Side-chain swaps in a nanobody directed at a bacterial transposase

The target was a bacterial transposase IS116/IS110/IS902 C-terminal domain-containing protein, possibly a single domain of it, with the sequence: MESPIWKEREELLTSVPGAGKKTAQALIAELPELGEANREEIAKLVGLAPLNRDSGTYRGKRTTWGGRTAVRSSLYMAALSATRFNDKISAFYHRLMDRGKAQKVALVAAMRKLLVMLNTMVKNGTKWNPDLHTSSS

The starting binder was a 117-residue nanobody (VHH): QVQLVESGGGLVQPGGSLRLSCAASRSLSSFIVAGWYRQAPGKERESVASHLLDGNIFYADSVKGRFTISRDNAKNTVYLQMNSLKPEDTAVYYCTTVDKDTFAESWGQGTQVTVSS

A model of the two together, with the target as the first chain:
Amino acid sequence: MESPIWKEREELLTSVPGAGKKTAQALIAELPELGEANREEIAKLVGLAPLNRDSGTYRGKRTTWGGRTAVRSSLYMAALSATRFNDKISAFYHRLMDRGKAQKVALVAAMRKLLVMLNTMVKNGTKWNPDLHTSSS
Amino acid sequence: QVQLVESGGGLVQPGGSLRLSCAASRSLSSFIVAGWYRQAPGKERESVASHLLDGNIFYADSVKGRFTISRDNAKNTVYLQMNSLKPEDTAVYYCTTVDKDTFAESWGQGTQVTVSS
Repeated sequence: MESPIWKEREELLTSVPGAGKKTAQALIAELPELGEANREEIAKLVGLAPLNRDSGTYRGKRTTWGGRTAVRSSLYMAALSATRFNDKISAFYHRLMDRGKAQKVALVAAMRKLLVMLNTMVKNGTKWNPDLHTSSS
Repeated sequence: QVQLVESGGGLVQPGGSLRLSCAASRSLSSFIVAGWYRQAPGKERESVASHLLDGNIFYADSVKGRFTISRDNAKNTVYLQMNSLKPEDTAVYYCTTVDKDTFAESWGQGTQVTVSS
């Protein structure tokens, strides 16, 4: 017994190389704004600020989003695997490393890029397509 | 800092099997990622398989269904079972880890796998 809607969303999310089933399930459960927020809103909501910026989000609202830490942890896991198995994320990550960015800084940027891509895919209802994402990133 | 010792490489005929082992000097729970890369002559290193701390497992498309990564936490050892080996699998295989707190990458010295008829 499973909702066709959450199953369909899970299939969308897991179509991305680097985003596993556990990552998809965490995002569906703990980040319902995915696909509904714009790119800046979704990144801010998860606490993935630009590399040289403090998010400034010491909110008491964490109780409604008790999984915000879990969402970031899931994105860390997905980004780590994506730097190894997703050509687009890997290329982006290594470009930052080649420019002299610290590894953790490059990884956080990869997390944000992955999150924004997932948000767009859910919004449009489209699975991962490497040919399309090479032009939109 | 972290020592990774690979073993189990060798020469095998196409269609054969090998099991690679990687003994780590620390608990596997201290790594957010443990996995395998390979480098064929004249090519860049490529990721083969990764086992994440959350239980997710990923494989390169070229090895899916043939290779299986696993762990033995009691022995601090990561395995790569390689079945149905092809000449294209010929490479030096490296064990790698990523520290869960510092994100530091560690690499073993590598073990040669040669698949030839």

Residues are numbered sequentially along each chain, not by an antibody scheme. All structures and binding outcomes described here were computed rather than measured.

The site on the target was mostly helical. Y76, M77, L80, S81, R84 and F85 formed its middle, flanked by Q103, K104 and L107 and by the G18–A19–G20 loop, which led into a helix at K21, K22 and T23. The nanobody met it with all three CDRs and with framework residues Y37 and S47. Each round began from the best design so far, the incumbent.

Round 1. The swap L52->H replaced a CDR2 leucine that packed against target M77 and S81. The variant showed poorer predicted binding and was discarded. It could not be placed on the target with confidence, so its contacts were unknown. A polar, rigid imidazole was probably a poor substitute for leucine beside methionine.

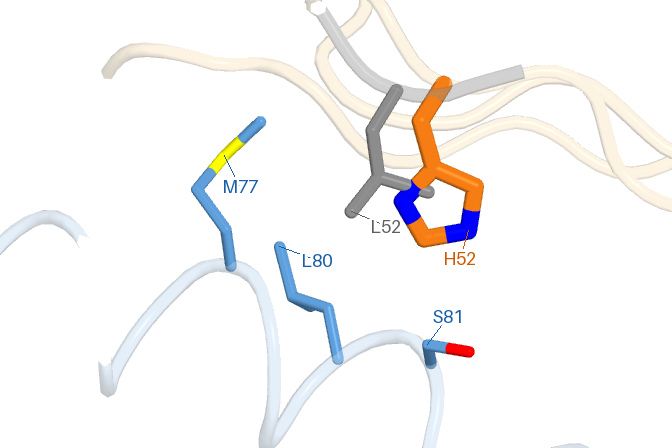
Binder L52->H is shown near target M77, L80 and S81, with the old side chain in gray, the new one in orange and target residues in blue. Only one of the repeated predictions is pictured each time, with dashes for its possible hydrogen bonds; the text follows the consensus of the predictions, so the two can differ.

Round 2. Three CDR2 swaps came together: S50->N, L52->V and D54->S. S50 had rested on target F85 and L52 on M77 and S81, while D54 had touched M77 and made a backbone hydrogen bond to K22. Adding these swaps was predicted to make binding much weaker, and the incumbent stayed. No reliable pose emerged. Shortening two neighbors of M77 may have left it poorly covered, but no one swap could be blamed.

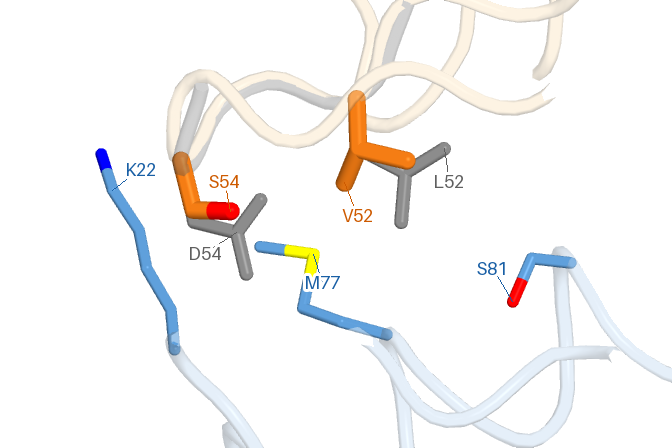
Binder D54->S and L52->V are shown near target K22, M77 and S81, with the variant laid onto the earlier pose.

Round 3. F58->N removed a CDR2 ring that lay across target G18, A19, G20, S81 and F85. Predicted binding was on par with that of the incumbent, which was retained. N58 gave up the glycine-rich loop but still packed on F85 and formed a hydrogen bond to S81. The polar contact plausibly made up for the lost packing.

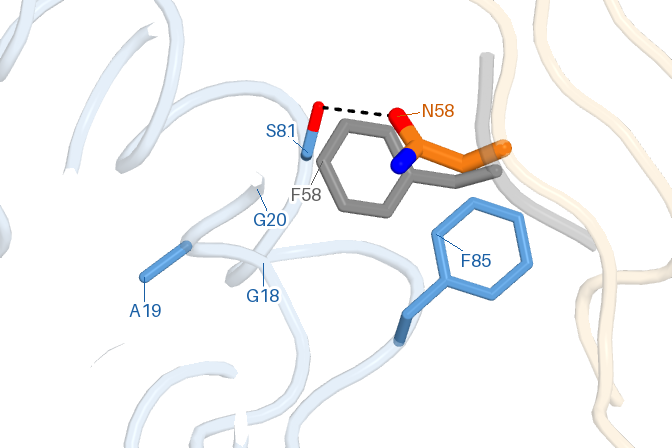
Binder F58->N is shown with target G18, A19, G20, S81 and F85.

Round 4. V33->T altered a CDR1 valine lying against target L80 and R84, and L52->Y altered the leucine on M77 and S81. The variant was expected to bind less tightly than the incumbent and was dropped. Its position on the target was uncertain. Threonine put a hydroxyl where a methyl had been, and tyrosine added bulk. The ring at 52 echoed round 1, although either swap could have been responsible.

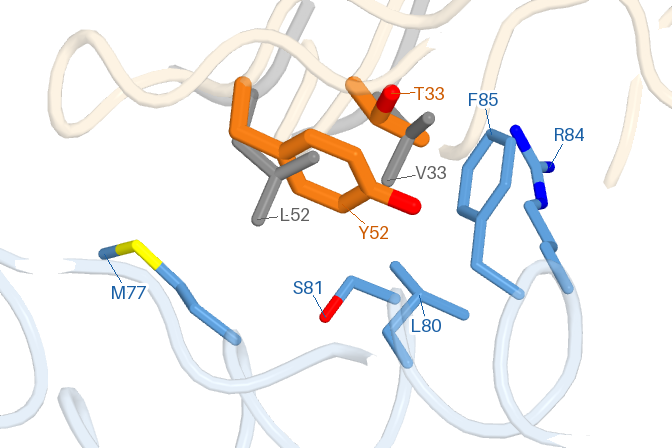
Binder L52->Y and V33->T are shown with target M77, L80, S81, R84 and F85.

Round 5. The swaps were I32->N, V33->A and D54->N. In CDR1, I32 had packed on target M77 and L80, and V33 on L80 and R84; D54 had contacted K22 and M77. Against the incumbent, the variant was computed to be about equivalent, so none was adopted. N32 packed on Y76 and M77 and hydrogen-bonded to Y76, A33 retained only L80, and N54 preserved the aspartate's contacts. Unless opposing effects canceled, neither large CDR1 side chains nor the charge at 54 seemed essential.

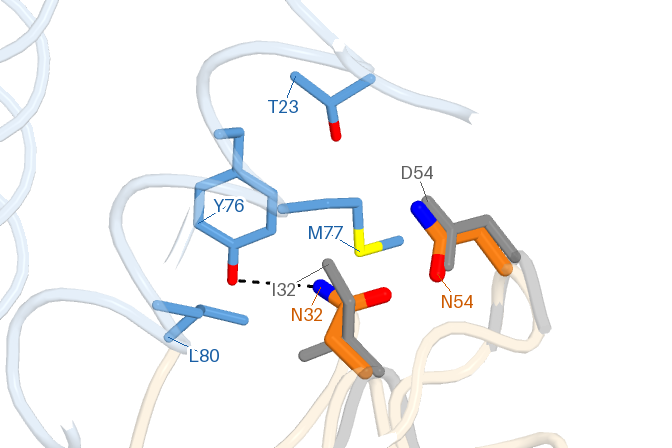
Binder I32->N and D54->N are shown with target T23, Y76, M77 and L80.

Round 6. Y59->F removed the hydroxyl from a CDR2 residue that only grazed target F85. When binding to the target was modelled, the variant bound about as strongly as the incumbent, and tyrosine stayed. F59 was equally peripheral, suggesting that the hydroxyl contributed little.

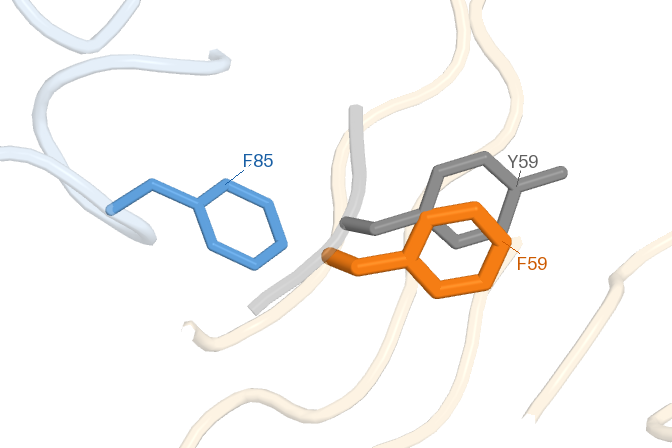
Binder Y59->F is shown with target F85.

Round 7. N56->W replaced a CDR2 asparagine resting on target K22, and Y59->I replaced the tyrosine at the edge of F85. The variant showed far poorer predicted binding and was set aside. No dependable complex was obtained. Tryptophan may have crowded the target near K22, or losing the ring at 59 may have disturbed the nanobody itself.

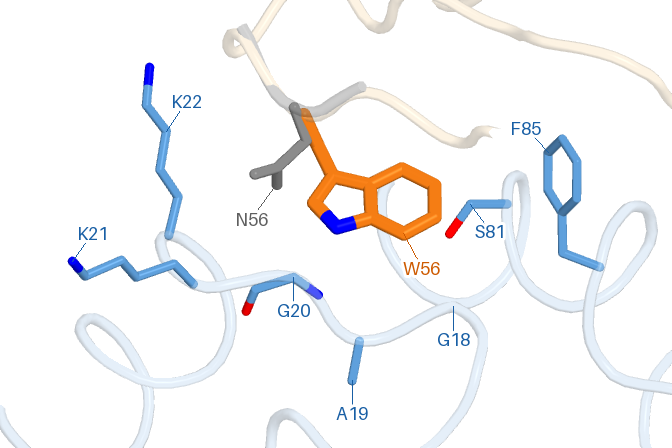
Binder N56->W is shown near target G18 through K22, S81 and F85, with the variant laid onto the earlier pose.

Round 8. D54->L exchanged the aspartate beside target K22 and M77 for a hydrophobic residue of similar size. The swap was expected to make binding much weaker and was not kept. The variant had no well-defined pose. Since asparagine had been tolerated in round 5, the likelier cause was lost polarity rather than lost charge. Aspartate and asparagine also stabilize tight turns in ways that leucine cannot.

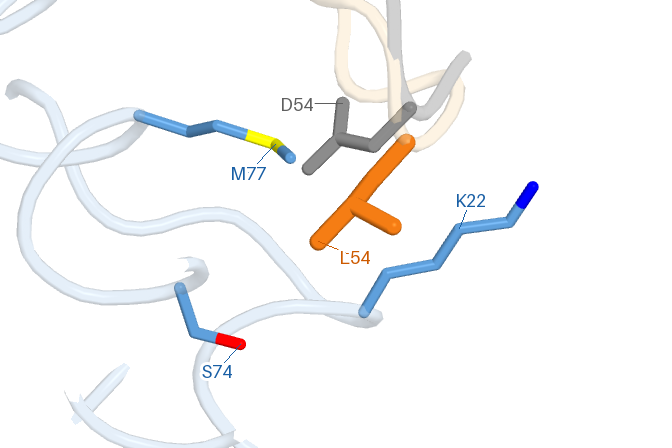
Binder D54->L is shown with target K22, S74 and M77.

Round 9. N56->D introduced a negative charge at the residue that packed on target K22. Predicted binding was far better than that of the incumbent, and the variant took its place. D56 packed on G20 and K22 and hydrogen-bonded to the backbone of K21 and K22. The first turn of a helix exposes unpaired NH groups and carries a partial positive charge, so the carboxylate probably acted as a helix cap. The two lysines may have added attraction.

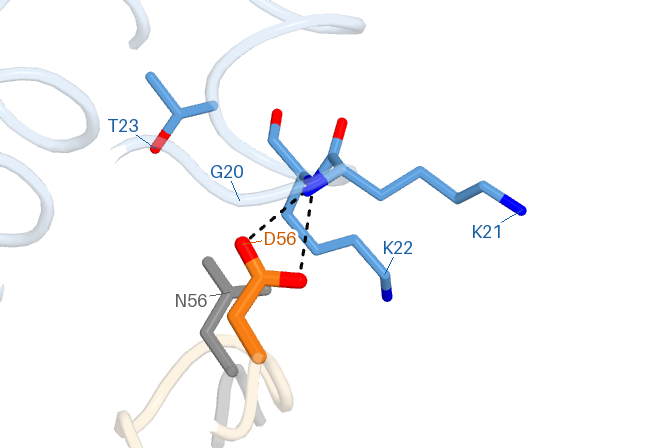
Binder N56->D is shown with target G20, K21, K22 and T23.

Round 10. I32->F, L53->I and F58->Y were applied to the D56 design. There, I32 touched target Y76, M77 and L80, L53 brushed M77, and F58 covered G18 through G20, S81 and F85. The variant was predicted to bind much less tightly than the incumbent and was discarded. F32 lost Y76, and I53 remained marginal. Y58 hydrogen-bonded to the backbone of G18 and G20, but binder D56 lost its packing on G20 and its bond to the K22 backbone. The new hydroxyl may have intruded on the cap, although the swaps were not tested separately.

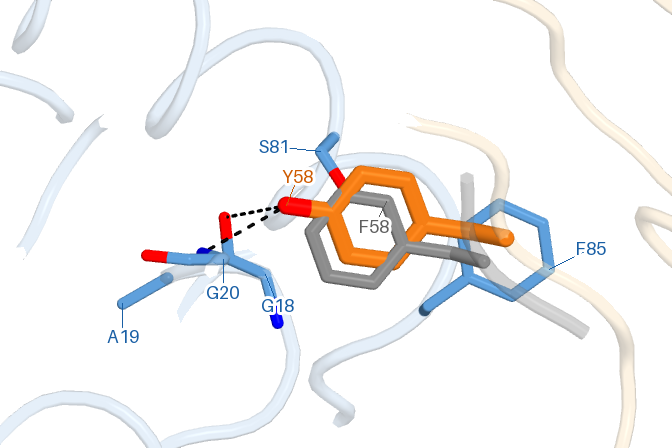
Binder F58->Y is shown with target G18, A19, G20, S81 and F85.

Round 11. The swaps were L52->I, D54->S and D56->G. L52 had packed on target M77, D54 had contacted K22 and M77, and D56 had engaged G20, K21 and K22. Compared with the incumbent, computed binding was far weaker, and all three were abandoned. The nanobody adopted a different pose, with I52 against target E33, E36, A37 and E41, S54 hydrogen-bonded to E41, and G56 scarcely reaching E36. Losing both carboxylates while reshaping residue 52 probably removed CDR2's hold on the original site.

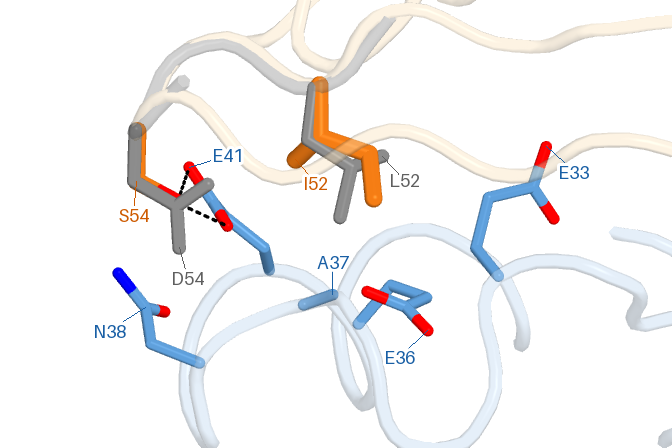
Binder L52->I and D54->S are shown near target E33, E36, A37, N38 and E41, with the old binder laid onto the new pose.

Round 12. I32->A shortened the residue on target Y76, M77 and L80. F103->P replaced a CDR3 phenylalanine that packed on Y76 and made a backbone hydrogen bond to target Q103. When binding was modelled, the variant bound more strongly than the incumbent and succeeded it. A32 touched only Y76, while P103 kept the backbone bond and packed on target Q103, K104 and L107. Binder D99 and T102 gained backbone hydrogen bonds to Y76, and E105 gained a hydrogen bond to Q103. Less bulk around Y76 and a stiffer loop may have let CDR3 settle closer, but the credit belonged to the pair.

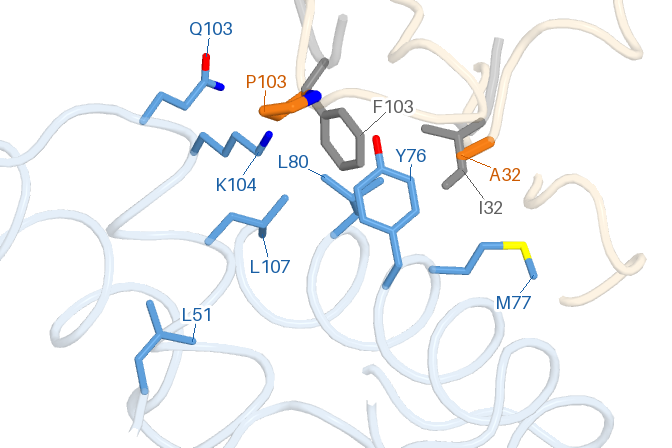
Binder F103->P and I32->A are shown with target Y76, M77, L80, Q103, K104 and L107.

Round 13. L53->R, D54->N and A104->V came together. L53 had lightly touched target M77, D54 had packed on K22 and M77, and A104 in CDR3 had made no lasting contact. The variant showed better predicted binding and became the incumbent. R53 and V104 engaged the target no more than their predecessors. N54 kept its packing and hydrogen-bonded to T23, as D56 now did too. A richer network at the helix start was a plausible cause, but D54->N was not isolated and had been part of a neutral set in round 5, before D56 was present.

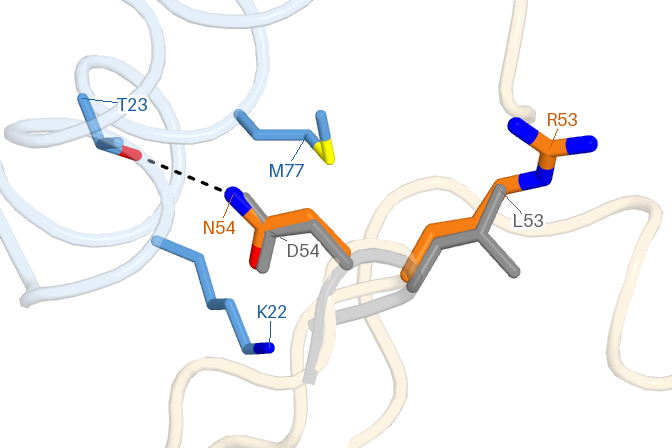
Binder D54->N and L53->R are shown with target K22, T23 and M77.

Round 14. S50->R changed the serine on target F85, L52->I the leucine on M77 and S81, and T96->D a CDR3 threonine now barely reaching R84. These swaps were predicted to make binding much weaker and were not retained. The pose shifted. R50 packed on F85 and R84, bringing two positive charges close together; I52 lost S81, and D96 stayed at the margin of R84. Repulsion and poorer packing could both have contributed.

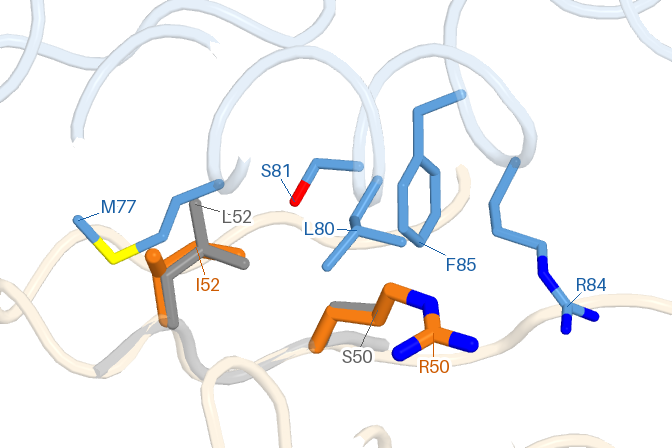
Binder S50->R and L52->I are shown with target M77, L80, S81, R84 and F85.

Round 15. In CDR3, V98->S replaced a valine packed on target L80, and E105->H replaced a glutamate that by now formed a salt bridge with R84. Expected binding was far worse than that of the incumbent, which stayed. The variant could not be positioned reliably. It had given up both a hydrophobic partner for L80 and a countercharge for R84, and either loss may have mattered.

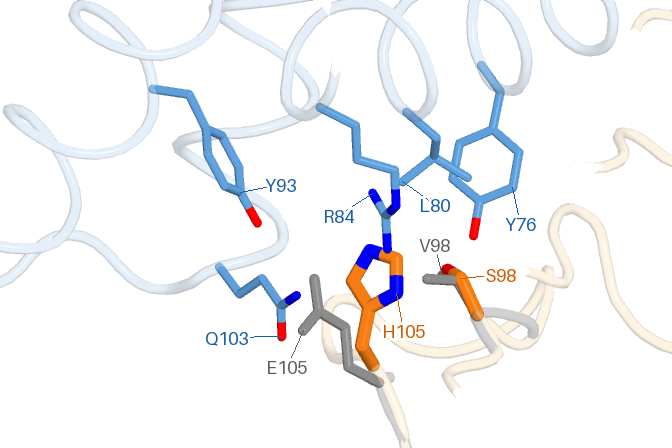
Binder E105->H and V98->S are shown near target Y76, L80, R84, Y93 and Q103, with the variant laid onto the earlier pose.

Round 16. V33->E changed the valine on target L80, and D99->S changed a CDR3 residue with a backbone hydrogen bond to Y76. The variant was predicted to bind about as well as the incumbent and did not replace it. E33 traded L80 for packing and a salt bridge with R84, while S99 kept the backbone bond. Binder D56 gained a hydrogen bond to the G20 backbone, and L52 lost S81. The gains and losses apparently balanced.

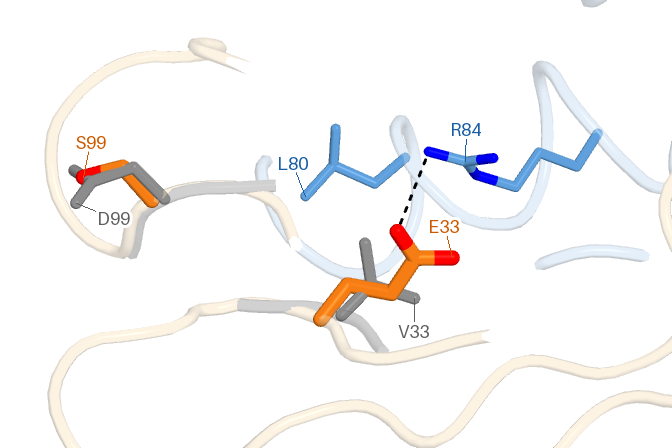
Binder V33->E and D99->S are shown with target L80 and R84.

The best design overall was that of round 13, carrying I32->A, L53->R, D54->N, N56->D, F103->P and A104->V. It had a confidently modelled interface and was predicted to bind far better than the starting nanobody. Its sequence was: QVQLVESGGGLVQPGGSLRLSCAASRSLSSFAVAGWYRQAPGKERESVASHLRNGDIFYADSVKGRFTISRDNAKNTVYLQMNSLKPEDTAVYYCTTVDKDTPVESWGQGTQVTVSS

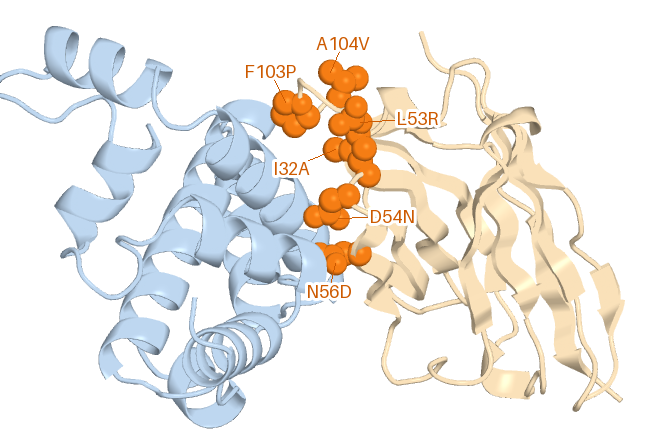
The final complex is shown with the target in pale blue, the binder in pale orange and the side chains that differ from the start as orange spheres.

The predictions most clearly favored aspartate at binder position 56, facing the target backbone at K21 through T23, supported by a small polar residue at 54, asparagine in the best design. In the middle of the site they favored leucine at 52 against M77 and S81; every variant that replaced it fared worse, though only histidine was tested alone. Phenylalanine at 58 suited the glycine-rich loop and F85, with asparagine a comparable alternative in the starting design. Alanine at 32 and proline at 103 were favored together, with CDR3 meeting target Y76, Q103, K104 and L107. The best design also kept V33 and V98 on L80, E105 paired with R84, and Y37, S47 and S50 along R84 and F85, while position 33 tolerated some variety.

The predictions disfavored histidine at 52 and leucine at 54. With less certainty, because the swaps came in groups, they argued against large rings at 32, 52 and 56, a hydroxyl on the ring at 58, a positive charge beside target R84, and giving up V98 and E105 together.